Antibody Fv design against a Micromonosporaceae carrier domain-containing protein

The target is a carrier domain-containing protein from Micromonosporaceae.

Target sequence: MDAQIAVTTVFREVLNLPTIDPSAGFLDLGGHSLLAVQVIALLRERYGLRVSTLQFLENASASAVAASSQPLEGN

Starting Fv, with VH and VL each numbered sequentially: VH: EVQLVESGGGLVQPGGSLRLSCAASEFTFSLYGMSWVRQAPGKGLEWVSVITVTGTTYYADSVKGRFTISRDNSKNTLYLQMNSLRAEDTGVYYCARAEGFAPDYWGQGTLVTVSS VL: DIQMTQSPSSLSASVGDRVTITCQASQDIRKYLNWYQQKPGKAPKLLIFDASNLHTGVPSRFSASGSGTDFTFTISSLQPEDIATYYCHQNNRYPLTFGQGTRLEIK

Folding the sequences together gives this model.
């Protein structure tokens, strides 16, 4: 799955918004630190994507989070 | 592959109640939203309810106030409590996994018949 | 609510034919449209998500396109096992509505 699709999907699910603008910032969409933890966990566990916690504090969009995401290598 | 098995359907009189269960396996249940979709005999698909990964619930207007979706992640089980049943609630009830608010894997369904 | 209208309601076609089904949304749903196949006596199966993406294991003879309000679903060469009712579904906003279905039969 494309990283932007994966991140946008998880934003929508965690924020309970069926539709989002992928360029809208996480905090502007109603996100906060507890929801960011859930997003990070879902991206890791469902899609194997590592993302930075700091980006969420900086109000990153789904597009920005996806652009800086990195695939996890198998352990 | 993802497996979903519904149970709890049956014949009930109008005004009665039923509780449906959906046993999930072959995926990590807690990582996905879950939904119920129903189908009246000979008719199309109708979305009933969803419970998200955060536990937030949404309902179709036709069932709001009468049906309650819930999940127990420790038992890998989705539930639908159906109260004040009406004849128009008759149909096959499918449990489905949701990704991005779209059902991606479905169970085989359980029949609910509401008849006098 | 967003109403989803499929055309045609039913059709018959021969094996090998190209089959096209359309779905029209009453409001702009961008690309949040999915296609399902339901064979007689079976549960529905997701074929296509986000207007055009094939779900895992779906044969390449199935395809779809569209955005906004007008969407199409195509079977490039109809096979006997494609006898089913096909539904479109929007996940743009609640309630998450389905089209009324298109029943496909083989001549």
């Amino acid at each position: 799955m494309d990283a932007q699709i994966a991140v946008t999907t998880v934003f929508r699910e965690v924020l309970n918004l069926p539709t989002i603008d992928p360029s809208a910032g996480f905090l502007d969409l109603g996100g906060h630190s507890l929801l960011a933890v859930q997003v990070i966990a879902l991206l890791r566990e469902r899609y194997g994507l590592r993302v930075s916690t700091l980006q969420f504090l900086e109000n990153a969009s789904a597009s920005a989070v996806a652009a800086s995401s990195q695939p996890l290598e198998g352990n | 592959e993802v497996q979903l098995v519904e149970s709890g359907g049956g014949l009930v009189q109008p005004g009665g109640s039923l509780r449906l269960s959906c046993a999930a396996s072959e995926f990590t249940f807690s990582l996905y939203g879950m939904s119920w979709v129903r189908q009246a005999p000979g008719k199309g698909l109708e979305w009933v309810s969803v419970i998200t990964v955060t536990g937030t619930t949404y309902y179709a207007d036709s069932v709001k106030g009468r049906f309650t979706i819930s999940r127990d992640n420790s038992k890998n089980t989705l539930y639908l409590q159906m109260n004040s049943l009406r004849a128009e609630d008759t149909g096959v009830y499918y449990c489905a996994r949701a990704e991005g608010f779209a059902p991606d894997y479905w169970g085989q369904g359980t029949l609910v018949t509401v008849s006098s | 609510d967003i109403q989803m209208t499929q055309s045609p309601s039913s059709l018959s076609a021969s094996v090998g034919d190209r089959v096209t089904i359309t779905c029209q949304a009453s409001q702009d749903i961008r690309k949040y449209l999915n296609w399902y196949q339901q064979k007689p006596g079976k549960a529905p199966k997701l074929l296509i998500f986000d207007a055009s993406n094939l779900h895992t294991g779906v044969p390449s003879r199935f395809s779809a396109s569209g955005s906004g309000t007008d969407f199409t679903f195509t079977i490039s060469s109809l096979q006997p096992e494609d006898i089913a009712t096909y539904y479109c579904h929007q996940n743009n906003r609640y309630p998450l509505t389905f089209g009324q279905g298109t029943r496909l039969e083989i001549k």

All structures and effects on binding described here are computed predictions, not measurements.

The first candidate is VL R93S, in CDR-L3. One would expect this variant to bind the target about as tightly as the starting design. Arginine and serine both only graze target P18, so the long, charged side chain seems to contribute little. The starting sequence remains the working design.

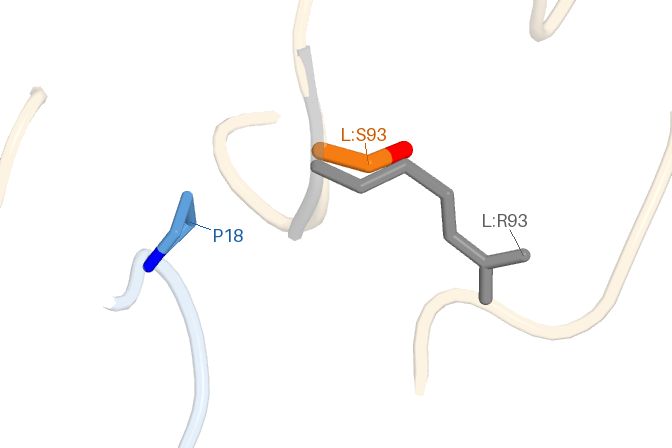
VL R93S beside target P18, with the old side chain in gray, the new one in orange and the target in blue. Only one of the repeated predictions is pictured each time, with dashes for its possible hydrogen bonds; only those that persist from model to model count as bonds in the text.

The second candidate is VL Y32T, in CDR-L1. Relative to the working design, it is predicted to bind worse, and it is set aside. The tyrosine rests against target R12 and T19, whereas threonine only brushes target P18 and T19. Nearby, VL R30 loses its hydrogen bond to the backbone of target I20. Threonine is probably too short to cover the surface that the ring reaches.

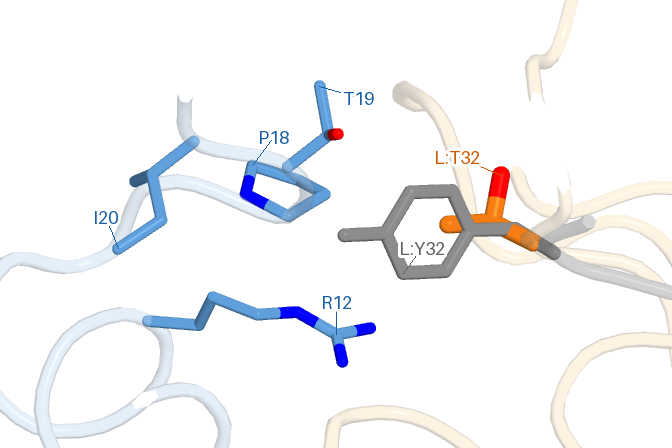
VL Y32T with target R12, P18, T19 and I20.

The third candidate is VL Y94F, in CDR-L3. With this edit introduced, predicted affinity rises. Only the hydroxyl is removed, and the ring still lies against target P18, a common pairing of aromatic and proline rings. Elsewhere, VH T52 and VH F101 lose contacts with target N16, and VH V53 leaves target E13. These changes do not explain the gain. VL Y94F joins the working design.

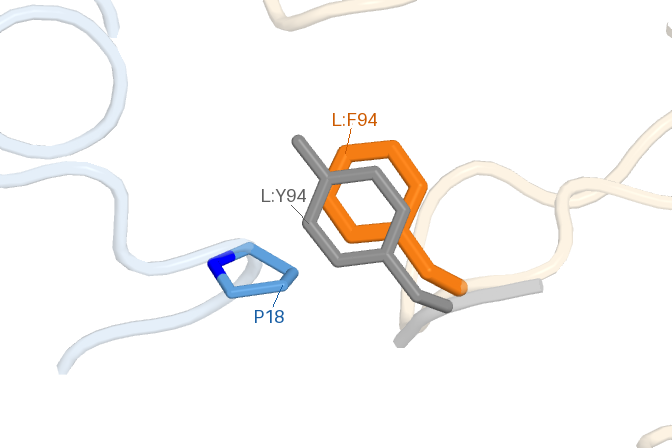
VL Y94F beside target P18.

The fourth candidate repeats VL R93S, now next to VL F94. One would expect it to bind about as tightly as the working design. Either side chain again makes only glancing contact with target P18. A backbone hydrogen bond to target R12 passes from VH G100 to VL N91, and VH V53 regains target E13, with no evident net effect. The edit is not kept.

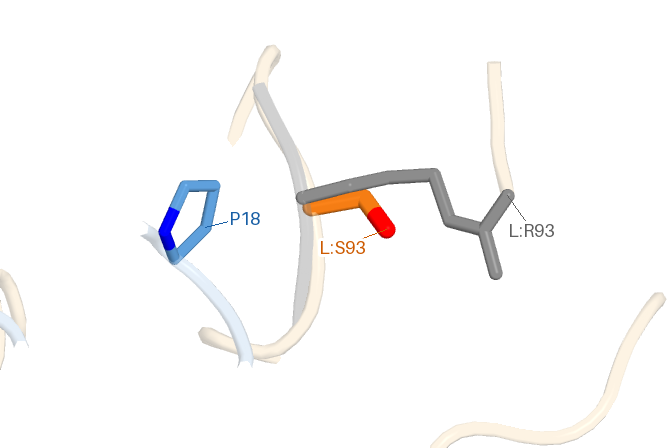
VL R93S beside target P18.

The fifth candidate is VH Y32Q + T54L + E99W + F101Y, spanning all three VH CDRs. Relative to the working design, it is predicted to bind far worse, and it is dropped. Beforehand, VH Y32 leans on target R46, VH T54 contacts target V14 and N16, and VH F101 covers target R12, E13, L17 and P18. VH E99 forms a salt bridge with target R46 and a hydrogen bond with target Y47. The variant cannot be placed reliably on the target, so its contacts are unknown. Losing the charge pair is a plausible cost, but no single edit can be blamed.

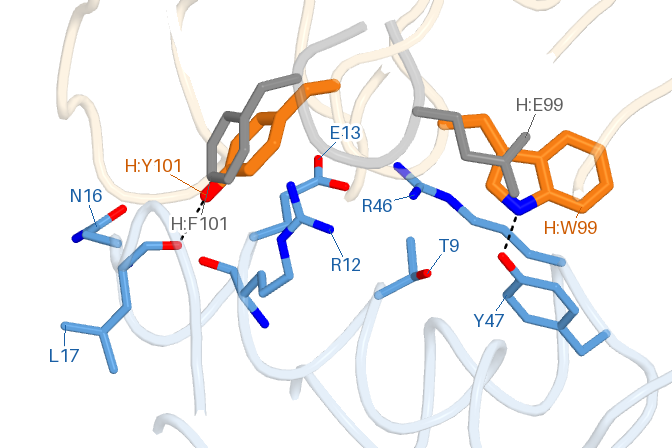
VH F101Y + E99W with target T9, R12, E13, N16, L17, R46 and Y47.

The sixth candidate is VH F101G, in CDR-H3. With glycine introduced, computed affinity falls sharply. The phenylalanine spans target R12 and E13 in a helix and target L17 and P18 in the following loop. Glycine removes that packing and makes the backbone more flexible, and no dependable binding arrangement emerges. The ring appears to be an anchor, and it stays.

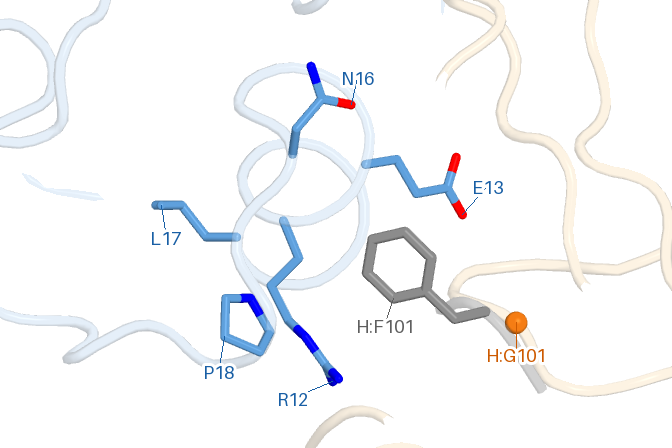
VH F101G with target R12, E13, N16, L17 and P18.

The seventh candidate is VH G100N, one position earlier. One would expect it to bind more weakly than the working design. The glycine backbone hydrogen-bonds to target R12 and E13. Asparagine keeps the backbone bond to target E13, bonds to target R12 through its side chain and presses against target T9 and R12. Although hydrogen bonds also appear elsewhere, VH F101 loses target P18 and VL Y32 loses target T19. A side chain here may push the neighbouring rings out of place. Glycine is retained.

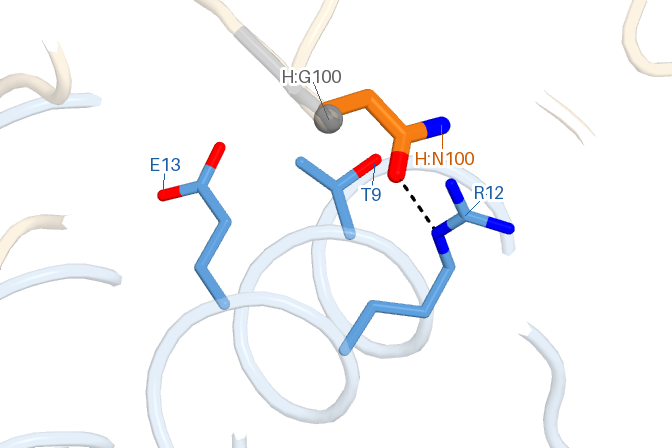
VH G100N with target T9, R12 and E13.

The eighth candidate is VH Y58N, in CDR-H2. Relative to the working design, it is predicted to bind better. The tyrosine hydrogen-bonds to the backbone of target N16, and asparagine also bonds to that residue. VH F101 gains packing against target N16 and VH V53 against target L42, while VH T56 loses its bond to target N16 and VH E99 its packing against target Y47. The smaller polar side chain may let its neighbours settle more closely. The edit is carried forward.

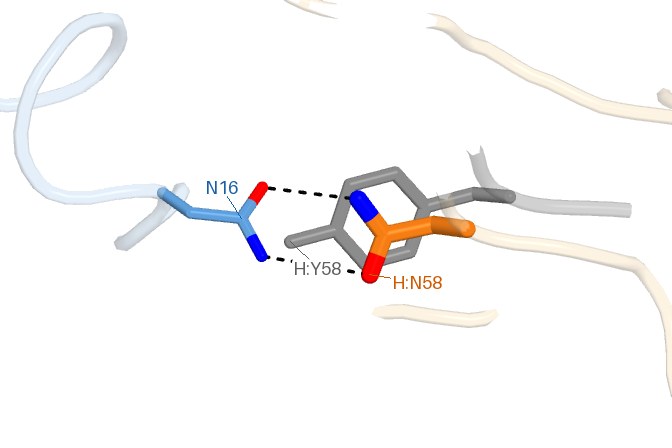
VH Y58N beside target N16.

The ninth candidate is VH T56S + VL I29V + VL R93S + VL F94Y. With these edits introduced, modelled affinity rises. VH S56 sits against target N16 as the threonine did, VL position 29 makes no lasting target contact either way, and VL position 93 still only skims target P18. The restored VL Y94 keeps its packing against target P18 and adds a hydrogen bond to target N16, while VH N58 loses its own. VH T52 gains packing against target N16 and VH F101 against target L17, and VL R30 loses its bond to target I20.

The tyrosine hydroxyl may be more useful now that VH position 58 is smaller, but the edits arrive together and none can be credited alone. All four enter the working design.

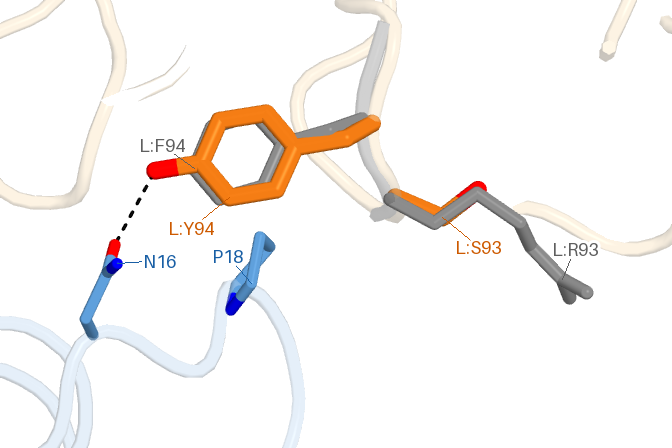
VL F94Y + R93S with target N16 and P18.

The tenth candidate is VH S56N + VH A98T + VL N91D + VL Y94W. One would expect it to bind far more weakly than the working design, and it is discarded. VH position 56 still meets target N16, and VH position 98 still lacks steady target contact. VL D91 turns a marginal contact into a salt bridge and backbone hydrogen bond with target R12, while VL W94 keeps target P18 but loses the bond to target N16. Meanwhile, target R46 loses its salt bridge with VH E99 and its packing with VH L31, and VH G100 loses its bond to target R12. The new charge pair apparently cannot offset the wider disruption.

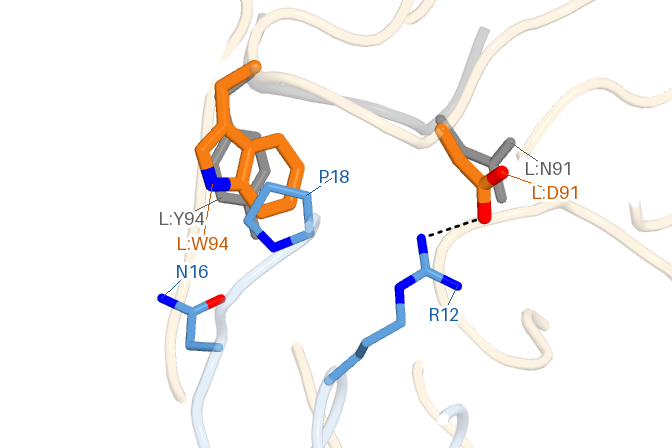
VL Y94W + N91D with target R12, N16 and P18.

The eleventh candidate is VH T54I, in CDR-H2. Relative to the working design, it is predicted to bind about the same. Both branched side chains lie against target V14 and Q38, which suggests that the hydroxyl is dispensable and that a little more hydrocarbon adds nothing. Threonine stays.

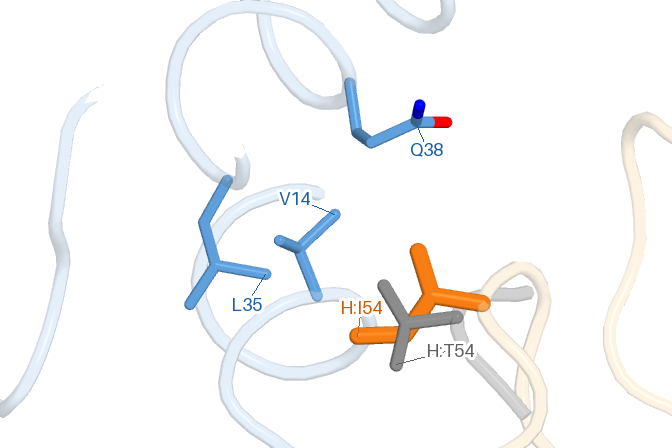
VH T54I with target V14, L35 and Q38.

The twelfth candidate is VH Y32A + VH T57V + VL S93T + VL Y94R. With these introduced, predicted affinity falls steeply, and none is kept. In CDR-H1, alanine hardly reaches target R46, which the tyrosine packed against, and that arginine also loses VH L31 and the salt bridge with VH E99. VH V57 gives up a faint contact with target N16, and VL T93 remains peripheral. VL R94 still lies against target P18 and bonds to target N16, now to its backbone as well. The losses around target R46 are the likeliest cause, though no edit is isolated.

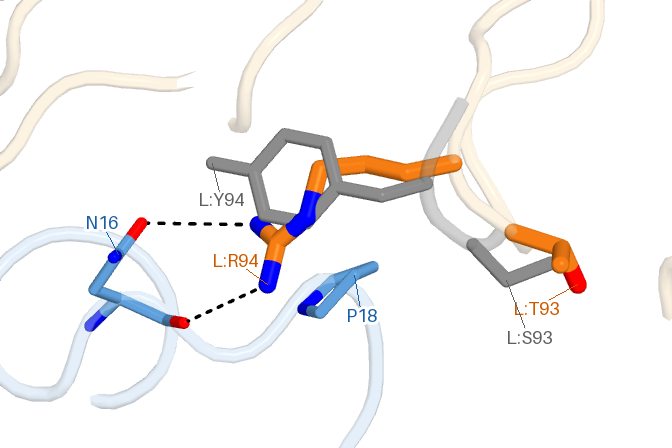
VL Y94R + S93T with target N16 and P18.

The thirteenth candidate is VH E99R, in CDR-H3. One would expect it to bind far more weakly than the working design. The glutamate's salt bridge with target R46 and hydrogen bond with target Y47 disappear, and a positive charge now sits near target R46. Exchanging attraction for repulsion probably accounts for the result, and glutamate is retained.

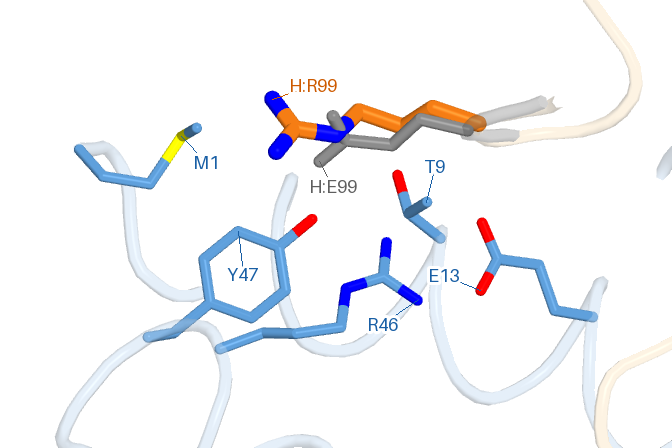
VH E99R with target M1, T9, E13, R46 and Y47.

The fourteenth candidate is VH L31D + VH Y32G + VH S56E + VL S93G. Relative to the working design, it is predicted to bind far worse, and it is dropped. Before the edits, VH L31 nestles against target L42, E45 and R46, VH Y32 flanks target R46, VH S56 meets target N16 and VL S93 grazes target P18. The variant's placement is too uncertain to read contacts from. Stripping the packing side chains from CDR-H1 while putting an acid near target E45 could explain the loss, but the individual effects are unknown.

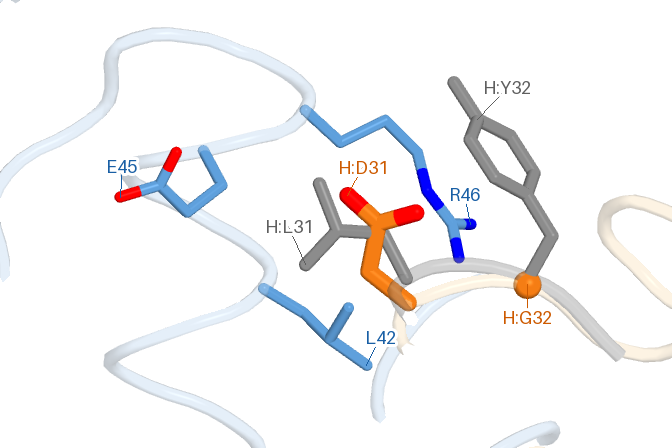
VH L31D + Y32G with target L42, E45 and R46.

The fifteenth candidate is VH T52R + VH E99Q + VH G100Q + VL Y32D. With these introduced, computed affinity drops greatly, and the working design is unchanged. No trustworthy complex is obtained, so only the old contacts offer clues. The edits put a long cation where VH T52 meets target N16, neutralize the partner of target R46, add bulk where VH G100 bonds to target R12 and E13, and remove the ring that covers target R12 and T19. Any of these could contribute.

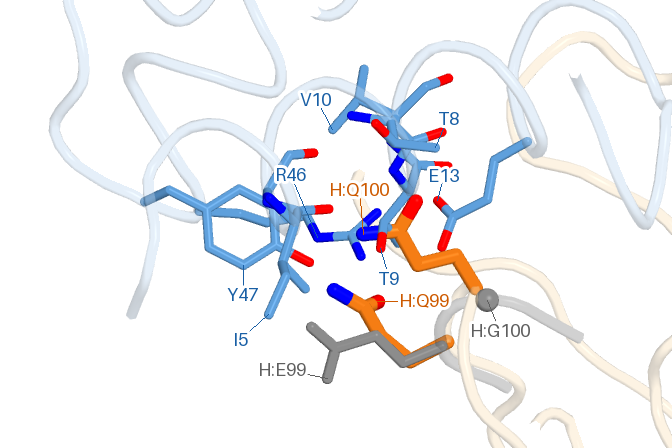
VH G100Q + E99Q laid onto the working design's pose, with target residues including T9, E13, R46 and Y47.

The sixteenth candidate is VH V53R, in CDR-H2. One would expect it to bind far more weakly than the working design. Valine makes a compact hydrophobic contact with target L42. Arginine still touches that leucine and adds a hydrogen bond to target Q38, but packing is lost between VH L31 and target R46, VH T52 and target N16, and VH T54 and target V14. The long, charged side chain seems to fit only by displacing its neighbours, and valine stays.

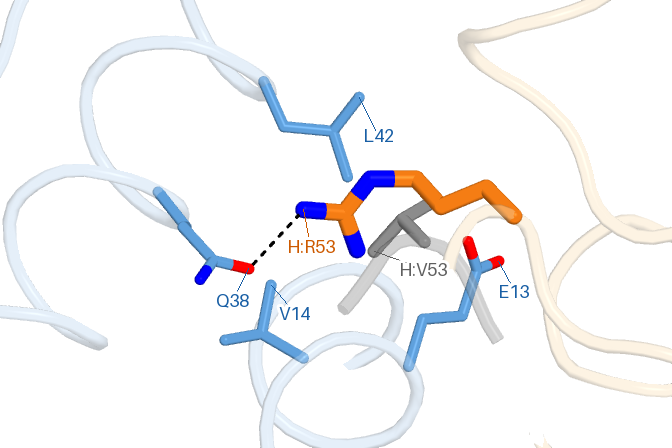
VH V53R with target E13, V14, Q38 and L42.

The seventeenth candidate is VH F101L. Relative to the working design, it is predicted to bind far worse, and it is not kept. Phenylalanine covers target R12, E13, N16, L17 and P18, whereas leucine reaches only the proline. VH L31, T52 and V53 also lose packing. Hydrophobic character alone appears insufficient without the broad, flat ring.

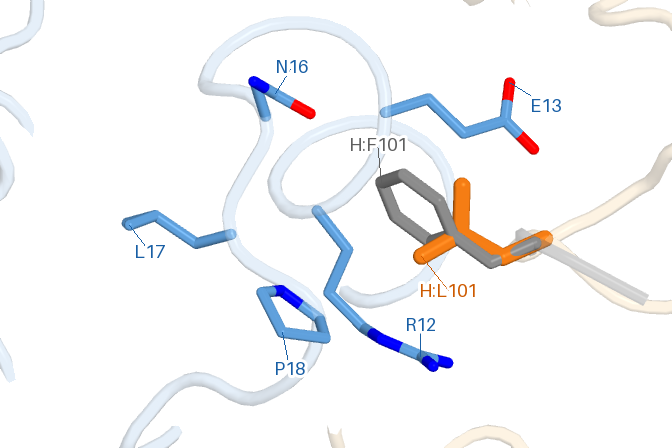
VH F101L with target R12, E13, N16, L17 and P18.

The best design overall is the ninth candidate, which has a confidently modelled interface and is predicted to bind far better than the start. Its net edits are VH T56S + VH Y58N + VL I29V + VL R93S, since VL position 94 has returned to tyrosine.

Final sequence: VH: EVQLVESGGGLVQPGGSLRLSCAASEFTFSLYGMSWVRQAPGKGLEWVSVITVTGSTNYADSVKGRFTISRDNSKNTLYLQMNSLRAEDTGVYYCARAEGFAPDYWGQGTLVTVSS VL: DIQMTQSPSSLSASVGDRVTITCQASQDVRKYLNWYQQKPGKAPKLLIFDASNLHTGVPSRFSASGSGTDFTFTISSLQPEDIATYYCHQNNSYPLTFGQGTRLEIK

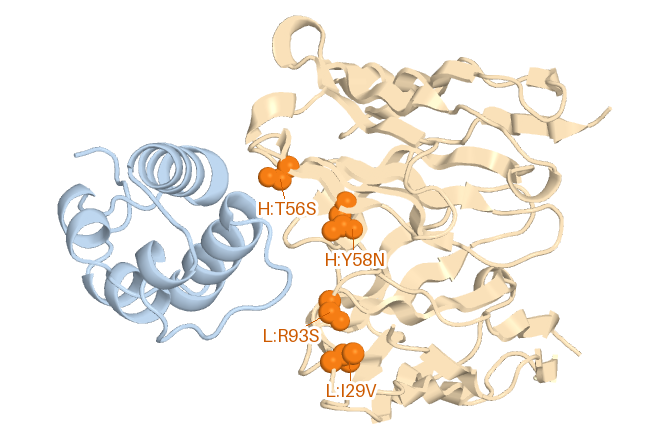
The whole final complex, with the target in pale blue, the binder in pale orange and the side chains that differ from the start as orange spheres.

The predictions favor an interface built around CDR-H3: an acid at VH 99 to pair with target R46 and Y47, glycine at VH 100 to bring the backbone close to target R12 and E13, and phenylalanine at VH 101 to span the target's junction of helix and loop. They also favor a ring at VL 32 against target R12 and T19, and compact valine over arginine at VH 53 beside target L42. VH L31 and Y32 look worth keeping around target R46, although they are changed only alongside other edits.

The modelled gains come from candidates with edits near target N16 and P18. Asparagine is preferred to tyrosine at VH 58, and either phenylalanine or tyrosine serves at VL 94, with the choice perhaps depending on its neighbours. VL 93 accepts arginine or serine, and VH 54 threonine or isoleucine. The predictions argue against shrinking the contacting rings at VH 101 and VL 32, placing positive charge beside target R46, and gaining a new polar contact at the expense of existing packing.